# Mutating a minibinder against a DNA repair methyltransferase

The target is methylated-DNA-[protein]-cysteine S-methyltransferase from the Rhizobium/Agrobacterium group.

Target sequence: MRRIRYSTVSTAMGFCAFAWHDGGICRFQLPVDLEDDAKAHLLRRVPNAEHCEPGVEAKHLLEKVRAYFTGQRVEFHDTKLDIGAQSGFFSTVYEVVRAMPWGTSKTYGEIARELNTPPQAAQIVGQAMAKNPLPLLIPCHRVLAAGGKLGGFSAEGGVKTKQRMLELEGLFKNKPKLEQASLF

Starting binder: HLDIPKLKQMIEIIERDIRNGMSEKRRKLYILLIEEGLQTFSDQFSEAFKKRQRIVLAKLKAMQ

Predicted structure:
Amino acid sequence: MRRIRYSTVSTAMGFCAFAWHDGGICRFQLPVDLEDDAKAHLLRRVPNAEHCEPGVEAKHLLEKVRAYFTGQRVEFHDTKLDIGAQSGFFSTVYEVVRAMPWGTSKTYGEIARELNTPPQAAQIVGQAMAKNPLPLLIPCHRVLAAGGKLGGFSAEGGVKTKQRMLELEGLFKNKPKLEQASLF
Amino acid sequence: HLDIPKLKQMIEIIERDIRNGMSEKRRKLYILLIEEGLQTFSDQFSEAFKKRQRIVLAKLKAMQ
């Protein structure tokens, strides 16, 4: 059995966690308020992971994650990933989504169309986004419902985390729609 | 929530493309797409719709 290691990361948006082995980064936890919760969420998905201080490669990821959550333009293209046992369709979707630049967005239907599948396949694209083992690194937060709406986002953190990440990238410029209505 | 009518439209489009011909790349991708949909949503599909998808999948695999 591969030896899986993990670490937590303190960021401006809270605590992330990630897991890795010799084959690359295999799990990522989006920020939550408490370090113990980030750890618990990660370990639910990779229960055999042992805490370890990051080596050179994992430390590079840690530094990029911190920079991203301050609002800096950061790309993760050079990070070695192991997405695990994914269907061939999900793998194809993740390749397309991983190529999306910082500060851009596409709809689920647009992703389906880029794959040369009918846009009606958007729901299956949505399942790939919901089951993404490596949010942020595979930037599923940049994939939106029709009309640029947030839509369903079932990764840890949900709609609120997706909205905050898009705001960091310069999308959805101000307050959530609900709070804008309540300011006056 | 799963939009079954949209998935039926997807299958209709794939059936049309089988009749009209398609690239090898598109054929392989349609196989992966139908396999994923059946794996993920089978409990929400009628038996008739599952059978229709299995027939389409078999046709795609036989096209070589």
């Amino acid at each position: 059995m591969r030896r899986i290691r993990y670490s937590t990361v303190s960021t401006a948006m809270g605590f992330c966690a990630f897991a890795w082995h010799d084959g690359g980064i295999c799990r990522f936890q989006l920020p939550v308020d408490l370090e113990d919760d980030a750890k618990a969420h990660l370990l639910r998905r990779v229960p055999n992971a042992e805490h370890c201080e990051p080596g050179v490669e994992a430390k590079h990821l840690l530094e990029k994650v911190r920079a991203y959550f301050t609002g800096q333009r950061v790309e993760f293209h050079d990070t070695k990933l192991d997405i695990g046992a994914q269907s061939g369709f999900f793998s194809t979707v993740y390749e397309v989504v991983r190529a999306m630049p910082w500060g851009t967005s596409k709809t689920y239907g647009e992703i389906a169309r880029e794959l040369n599948t009918p846009p009606q396949a958007a729901q299956i694209v949505g399942q790939a986004m919901a089951k993404n083992p490596l949010p942020l690194l595979i930037p599923c937060h940049r994939v939106l419902a029709a009309g640029g709406k947030l839509g369903g986002f079932s990764a840890e953190g949900g709609v609120k985390t997706k909205q905050r990440m898009l705001e960091l990238e310069g999308l959805f410029k101000n307050k959530p729609k609900l709070e804008q209505a309540s300011l006056f | 929530h799963l939009d079954i009518p949209k998935l039926k439209q997807m299958i209709e489009i794939i059936e049309r493309d089988i009749r009209n011909g398609m690239s090898e790349k598109r054929r392989k991708l349609y196989i992966l797409l139908i396999e994923e949909g059946l794996q993920t949503f089978s409990d929400q599909f009628s038996e008739a719709f599952k059978k229709r998808q299995r027939i389409v999948l078999a046709k795609l695999k036989a096209m070589q």

All structures and binding effects described here are predicted by computation, and none has been measured.

## Asp3Glu+Leu33Ala

Q: In the starting design, our first baseline, loop residue Asp3 makes a backbone hydrogen bond to target Gln123, and Leu33 on helix 2 lies against target Phe89, Thr117, Ala121 and Ile124. What happens when the first grows and the second shrinks?

A: The mutant ranks worse and is dropped. Glu3 keeps the hydrogen bond and adds packing against Gln123, but Ala33 reaches only Phe89. Lost hydrophobic packing is the likely cause, although the mutations are not tested separately.

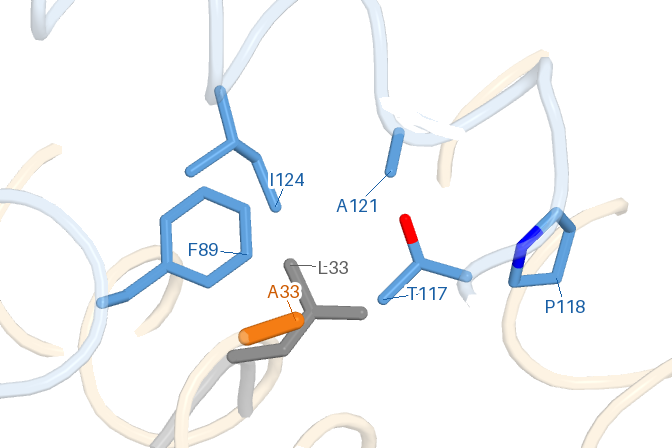
Leu33Ala beside target Phe89, Thr117, Ala121 and Ile124, with the old side chain gray, the new one orange and target residues blue. Here and below, any dashes link polar atoms that lie close in one sampled model; the discussion ignores those that don't recur across predictions.

## Glu36Gln

Q: Glu36, on binder helix 2, hydrogen-bonds to target Ser87 and touches Phe89, Phe90 and Ile124. Does swapping its carboxylate for a neutral amide matter?

A: The predicted effect is neutral, and the baseline keeps Glu36. Gln36 has the same partners, suggesting that these contacts do not need a negative charge.

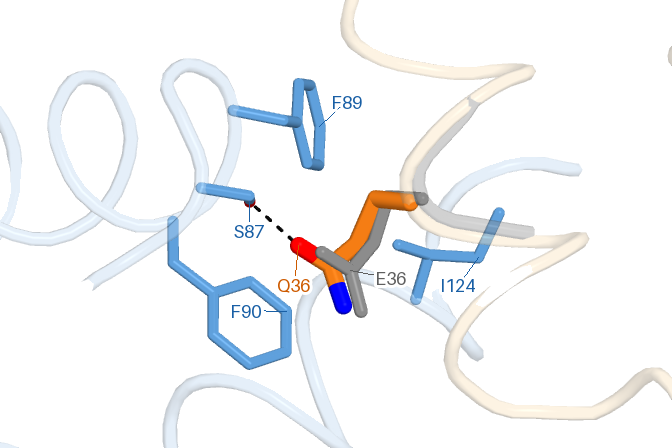
Glu36Gln with target Ser87, Phe89, Phe90 and Ile124.

## Met10Val

Q: From binder helix 1, Met10 extends across target Pro118, Gln120, Ala121 and Ile124. How does a short, branched valine compare?

A: The modelled interaction gets weaker, so methionine stays. Val10 loses Ile124 while keeping the other contacts. A long, flexible side chain may follow this surface better, and valine is also less suited to a helix.

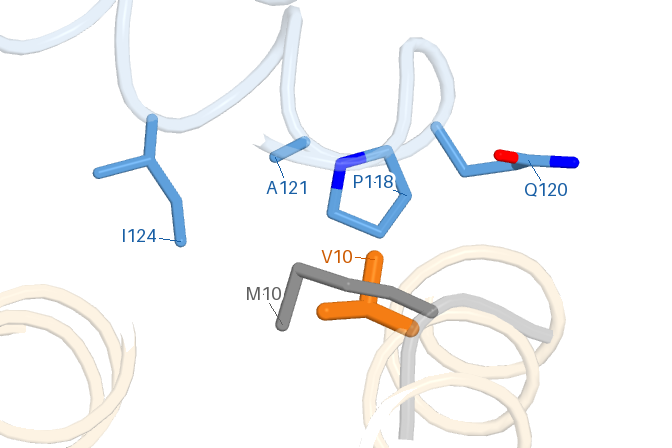
Met10Val with target Pro118, Gln120, Ala121 and Ile124.

## Lys6Thr+Met10Phe

Q: Binder Lys6, on helix 1, only grazes target Gln120 and Gln123. What if it becomes threonine while Met10, spanning the target from Pro118 to Ile124, turns aromatic?

A: The pair is computed to be unfavorable and is discarded. Thr6 rests against Gln120, and Phe10, like valine, misses Ile124. Elsewhere, binder Ile13 trades target Pro118 for Gln120, and binder Leu32 loses target Phe89. The rigid ring may disturb how the helices sit, but Thr6 could share the blame.

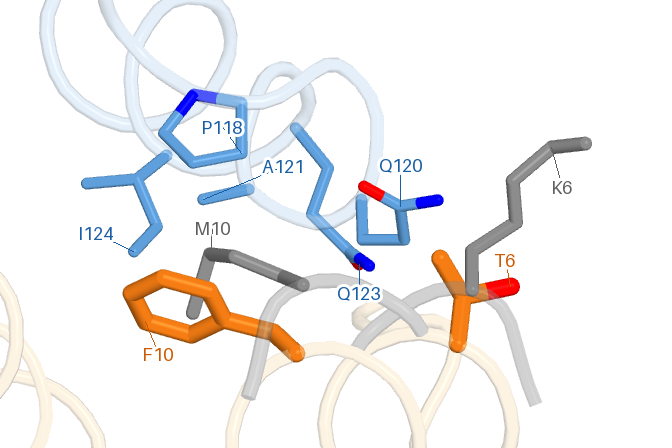
Lys6Thr+Met10Phe near target Pro118, Gln120, Gln123 and Ile124.

## Leu2Asn+Phe41Ser

Q: The binder's loop residue Leu2 brushes target Gln123, and its helix 2 residue Phe41 leans on target Gln127. What follows when both become polar?

A: A predicted loss follows, and neither mutation is kept. Asn2 hydrogen-bonds to Gln127, but Ser41 hardly reaches that residue, and binder Glu36 loses target Ile124. The new bond perhaps fails to repay the loss of the ring's broad surface.

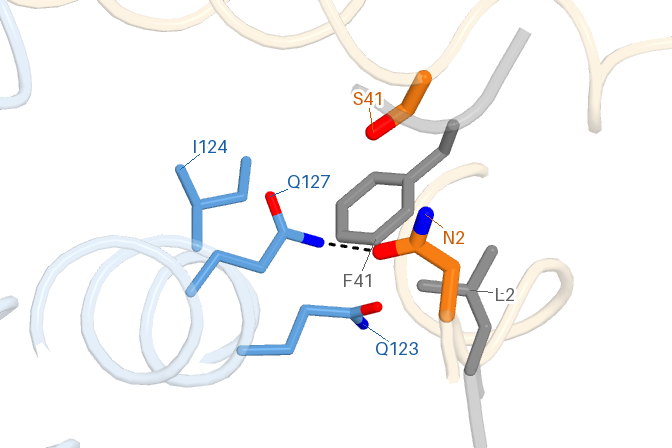
Leu2Asn+Phe41Ser with target Gln123, Ile124 and Gln127.

## His1Asn

Q: His1, at the binder's N-terminus, has only glancing contact with target Gln123. What does asparagine do here?

A: The mutant ranks about level with the baseline, which stays. Asn1 is just as marginal, although binder Lys6 now lies against target Gln120. This terminal side chain probably contributes little.

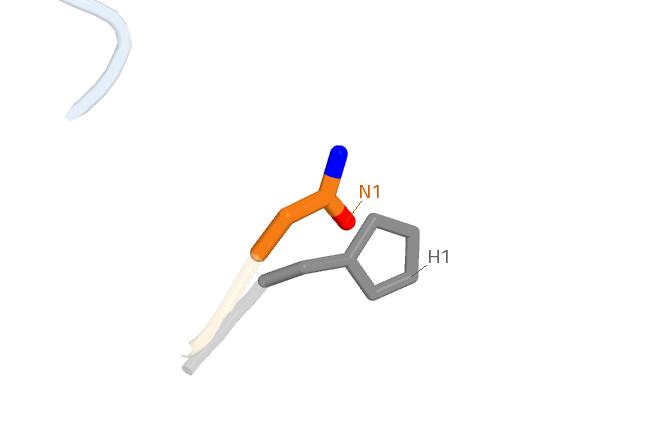
His1Asn, with no target residue near enough to be drawn.

## Leu29Ile+Glu36Gln

Q: On binder helix 2, Leu29 meets target Phe89, Thr92, Leu115 and Thr117, while Glu36 bonds to target Ser87 beside Phe89, Phe90 and Ile124. What comes of pairing leucine's isomer with the amide?

A: The predicted gain is large, and both mutations enter the baseline. Ile29 exchanges Leu115 for target Asn116. Gln36 gives up Ser87 and Ile124, stays against both phenylalanines and hydrogen-bonds to the Phe90 backbone.

Isoleucine branches nearer the backbone than leucine, and an amide can donate a hydrogen bond where a carboxylate cannot, so together they may seat the helix better. Since Glu36Gln alone is neutral, the gain seems to need the mutation at position 29, either by itself or in combination.

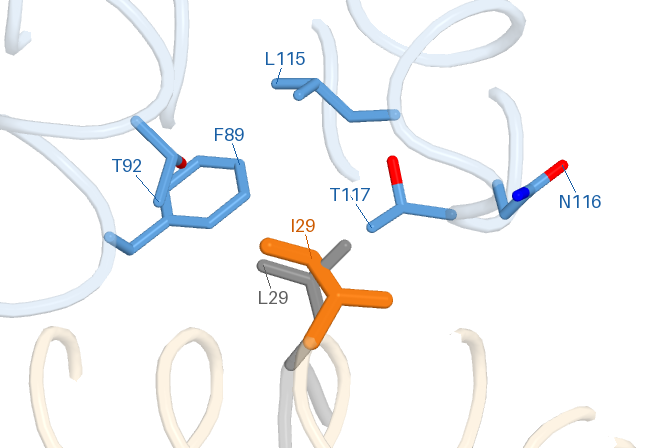
Leu29Ile among target Phe89, Thr92, Leu115, Asn116 and Thr117.

## Ile13Asn+Leu33Phe

Q: Binder Ile13, on helix 1, touches target Pro118, and binder Leu33 sits among target Phe89, Thr117, Ala121 and Ile124. How do a polar residue at 13 and a larger one at 33 fare?

A: The modelled interaction gets much weaker, leaving the baseline unchanged. Asn13 leaves Pro118 and merely skims target Gln120, while Phe33 loses Thr117. The hydrogen bond from binder Arg26 to the backbone of target Asn116 also disappears. Uncovering the proline, crowding position 33, or both may loosen the hold on this target loop.

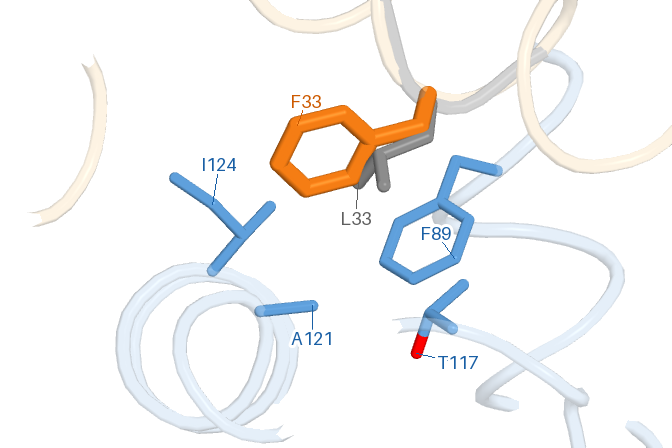
Leu33Phe with target Phe89, Thr117, Ala121 and Ile124.

## Ile29Asn+Gln36Glu

Q: Binder Ile29 contacts target Phe89, Thr92, Asn116 and Thr117, and binder Gln36 bonds to the backbone of target Phe90. What if position 29 turns polar and 36 returns to glutamate?

A: The predicted effect is close to nil, and the baseline stands. Asn29 replaces its packing with a hydrogen bond to the backbone of target Leu115, and Glu36 regains target Ser87. Binder Lys25 and Arg26 settle against Asn116. These contacts may compensate, suggesting that the loop can be held in more than one way.

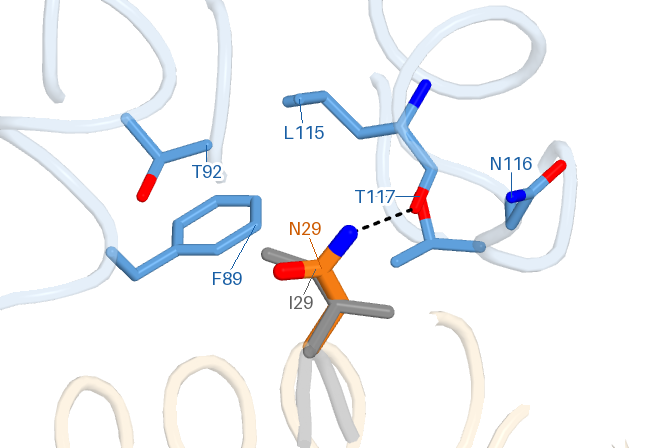
Ile29Asn with target Phe89, Thr92, Leu115, Asn116 and Thr117.

## Leu32Phe

Q: Leu32, on binder helix 2, lies over target Gly88 and Phe89. What is the effect of an aromatic ring there?

A: It is computed to be strongly unfavorable, so leucine remains. Phe32 touches the same residues, and the contacts therefore do not explain the loss. Possibly the larger, flat ring fits poorly against the backbone exposed at Gly88.

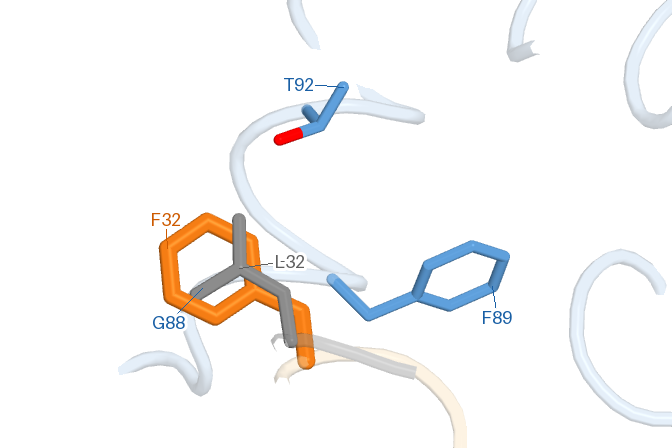
Leu32Phe beside target Gly88, Phe89 and Thr92.

## Met10Phe+Gln36Pro

Q: Binder Met10 now touches target Pro118, Gln120 and Ala121, while binder Gln36 engages target Phe89 and Phe90. How does the complex respond to phenylalanine and proline in their places?

A: The mutant ranks far worse and is set aside. Its position on the target cannot be modelled reliably, so its contacts are unknown. Proline lacks a backbone amide hydrogen and may distort helix 2, though Phe10 also appears in an earlier unfavorable pair.

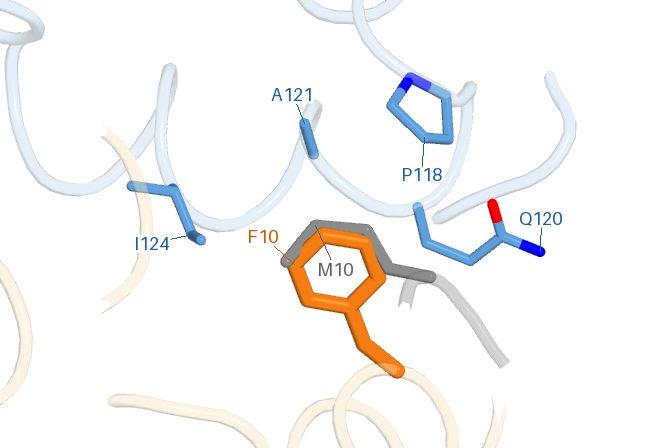
Met10Phe with target Pro118, Gln120, Ala121 and Ile124.

## Gln9Glu+Ile29Met

Q: Gln9, on binder helix 1, rests against target Gln120, and binder Ile29 against target Phe89, Thr92, Asn116 and Thr117. What do a charge at 9 and a flexible chain at 29 bring?

A: The modelled interaction is essentially unchanged, and neither is adopted. Glu9 adds a hydrogen bond to Gln120, while Met29 reaches target Leu115 instead of Asn116. Position 29 again looks adaptable, and the new bond may be worth little because water competes for such groups.

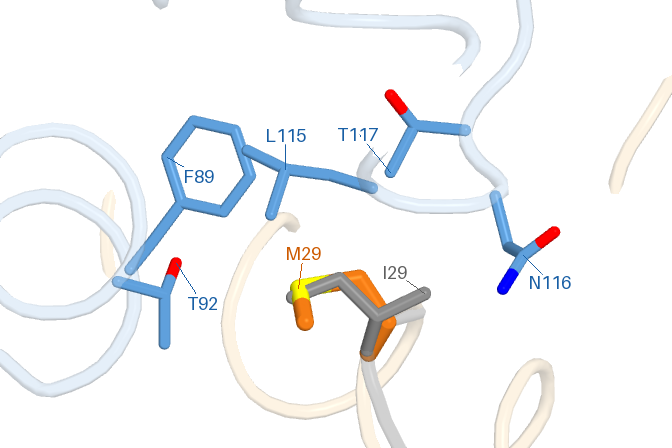
Ile29Met with target Phe89, Thr92, Leu115, Asn116 and Thr117.

## Leu33Ala+Phe41Arg

Q: Binder Leu33 covers target Phe89, Thr117, Ala121 and Ile124, and binder Phe41 now meets target Ile124 and Gln127. What happens with alanine at 33 and arginine at 41?

A: The predicted effect is strongly negative, and the baseline holds. No trustworthy bound arrangement emerges. Removing nonpolar bulk and adding a charge near Ile124 plausibly undermines the interface, but neither mutation's share can be isolated.

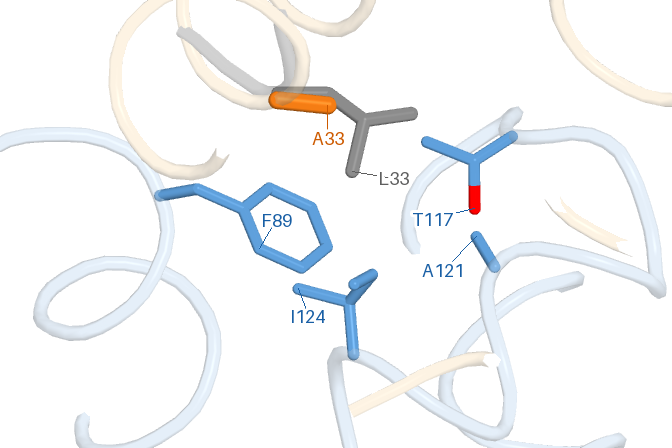
Leu33Ala, with the mutant laid onto the earlier design's pose, near target Phe89, Thr117, Ala121 and Ile124.

## Lys6Leu

Q: In this baseline, binder Lys6 lies against target Gln120 and Phe184. How does uncharged leucine compare?

A: The modelled interaction gets stronger, and Leu6 joins the baseline. It keeps only Gln120, so added contacts are not the explanation. Leucine may cover the glutamine's methylene groups without the cost of drawing a charge partly out of water.

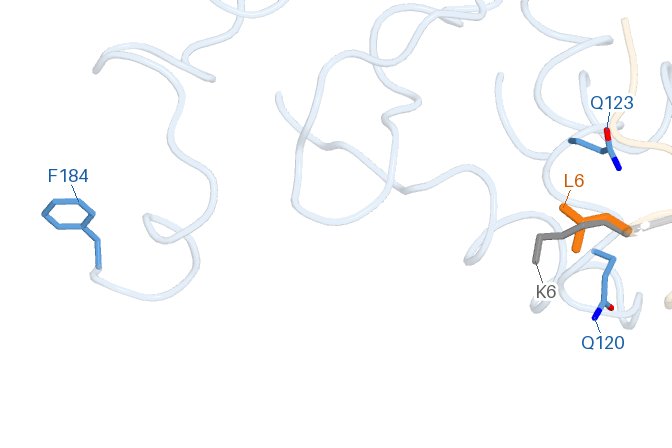
Lys6Leu with target Gln120, Gln123 and Phe184.

## Leu2Ile+Leu6Lys

Q: Binder Leu2 now nestles against target Gln123, Ile124 and Gln127, with binder Leu6 on target Gln120. What if the first becomes isoleucine and the second reverts to lysine?

A: The result is a predicted loss, so both leucines stay. Ile2 scarcely reaches Gln123, and Lys6 recovers target Phe184. Among other shifts, binder Leu7 loses Ile124 and binder Gln36 loses its bond to the backbone of target Phe90. Undoing Lys6Leu probably contributes, and the poorer packing at position 2 may add to the cost.

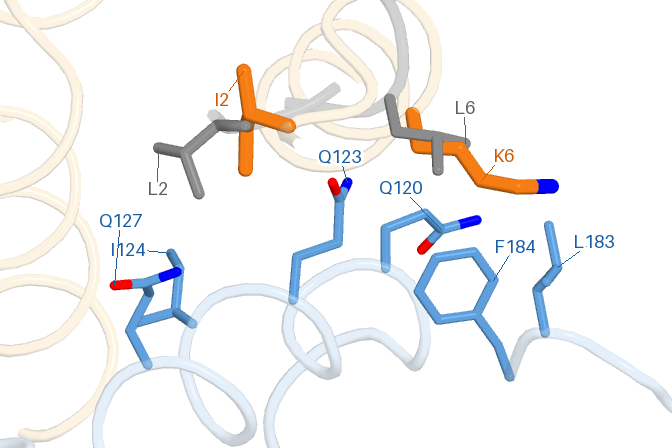
Leu2Ile+Leu6Lys near target Gln120, Gln123, Ile124, Gln127 and Phe184.

## Leu6Lys+Ile29Gln

Q: Binder Leu6 touches target Gln120, and binder Ile29 touches target Phe89, Thr92, Asn116 and Thr117. How does lysine at 6 fare alongside glutamine at 29?

A: This mutant ranks worse and is not retained. Lys6 still meets Gln120, while Gln29 contacts only target Leu115. Binder Arg26 and Tyr30 gain packing against Asn116 and Thr117, respectively. The return of lysine could explain the result, so Gln29 is not necessarily harmful.

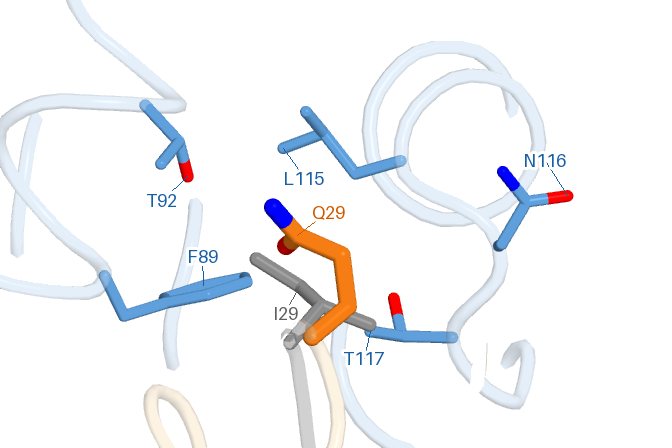
Ile29Gln with target Phe89, Thr92, Leu115, Asn116 and Thr117.

## Ile13Val+Ile29Met

Q: Binder Ile13 sits on target Pro118, and binder Ile29 spans target Phe89, Thr92, Asn116 and Thr117. Does trimming the first to valine and making the second methionine matter?

A: The pair is computed to be roughly neutral, and the baseline keeps its isoleucines. Val13 still reaches Pro118, and Met29 again swaps Asn116 for target Leu115. Both apparently preserve enough nonpolar contact.

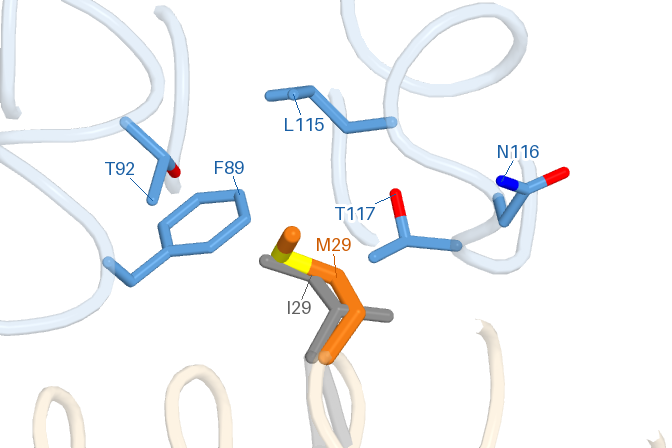
Ile29Met beside target Phe89, Thr92, Leu115, Asn116 and Thr117.

## His1Asn+Gly37Leu

Q: Binder His1 now grazes target Gln127, and Gly37, on binder helix 2, has no consistent target contact. What do asparagine and leucine do in these places?

A: The predicted effect is positive, and both mutations are carried forward. Asn1 remains peripheral, whereas Leu37 reaches target Ile124, although binder Leu33 loses target Ala121. Because His1Asn alone is neutral in the starting design, Leu37 is the likelier source. It adds hydrophobic contact and may steady the helix by replacing a flexible glycine.

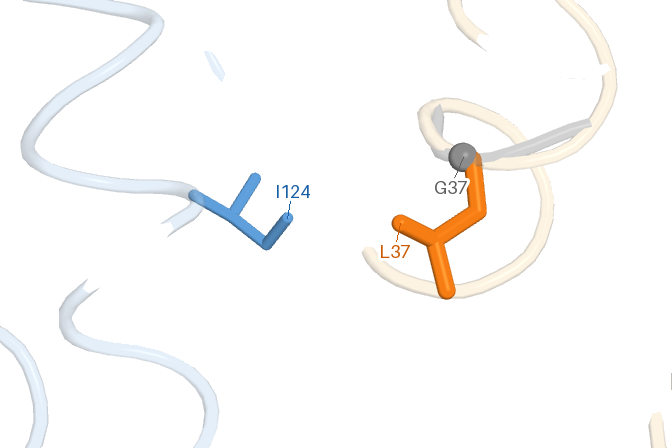
Gly37Leu beside target Ile124.

## His1Asn+Lys6Leu+Leu29Ile+Glu36Gln+Gly37Leu

The best design overall carries these mutations. It ranks far better than the start, and its interface is predicted with confidence.

Final binder: NLDIPLLKQMIEIIERDIRNGMSEKRRKIYILLIEQLLQTFSDQFSEAFKKRQRIVLAKLKAMQ

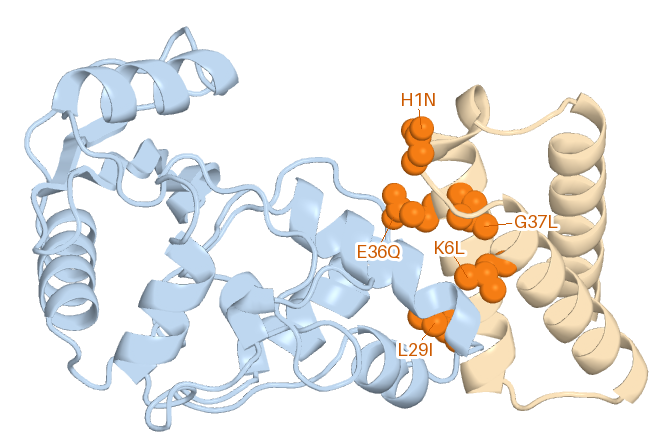
The whole final complex, with the target pale blue, the binder pale orange and side chains that differ from the start as orange spheres.

What does this target want from a binder? The predictions favor aliphatic side chains along binder helix 2: Leu32 over target Gly88 and Phe89, Leu33 between target Phe89, Thr117 and Ile124, and Leu37 against Ile124. They also favor binder Ile29 paired with Gln36, which in the final model bonds to target Ser87 and the Phe90 backbone. Position 29 allows some latitude, since methionine and asparagine each appear in neutral double mutants.

On binder helix 1, the predictions favor leucine over lysine at 6 beside target Gln120, with flexible Met10 and a nonpolar residue at 13 covering target Pro118. Binder Leu2 and Phe41 supply nonpolar surface around target Gln127, and binder Arg26 bonds to the backbone of target Asn116.

The clearest things to avoid are phenylalanine at binder position 32 and valine at 10, each a predicted loss on its own. With less certainty, because the evidence comes from paired mutations, the predictions also disfavor alanine or phenylalanine at 33, phenylalanine at 10, proline at 36, asparagine at 13, replacing Leu2, and polar or charged substitutes for Phe41.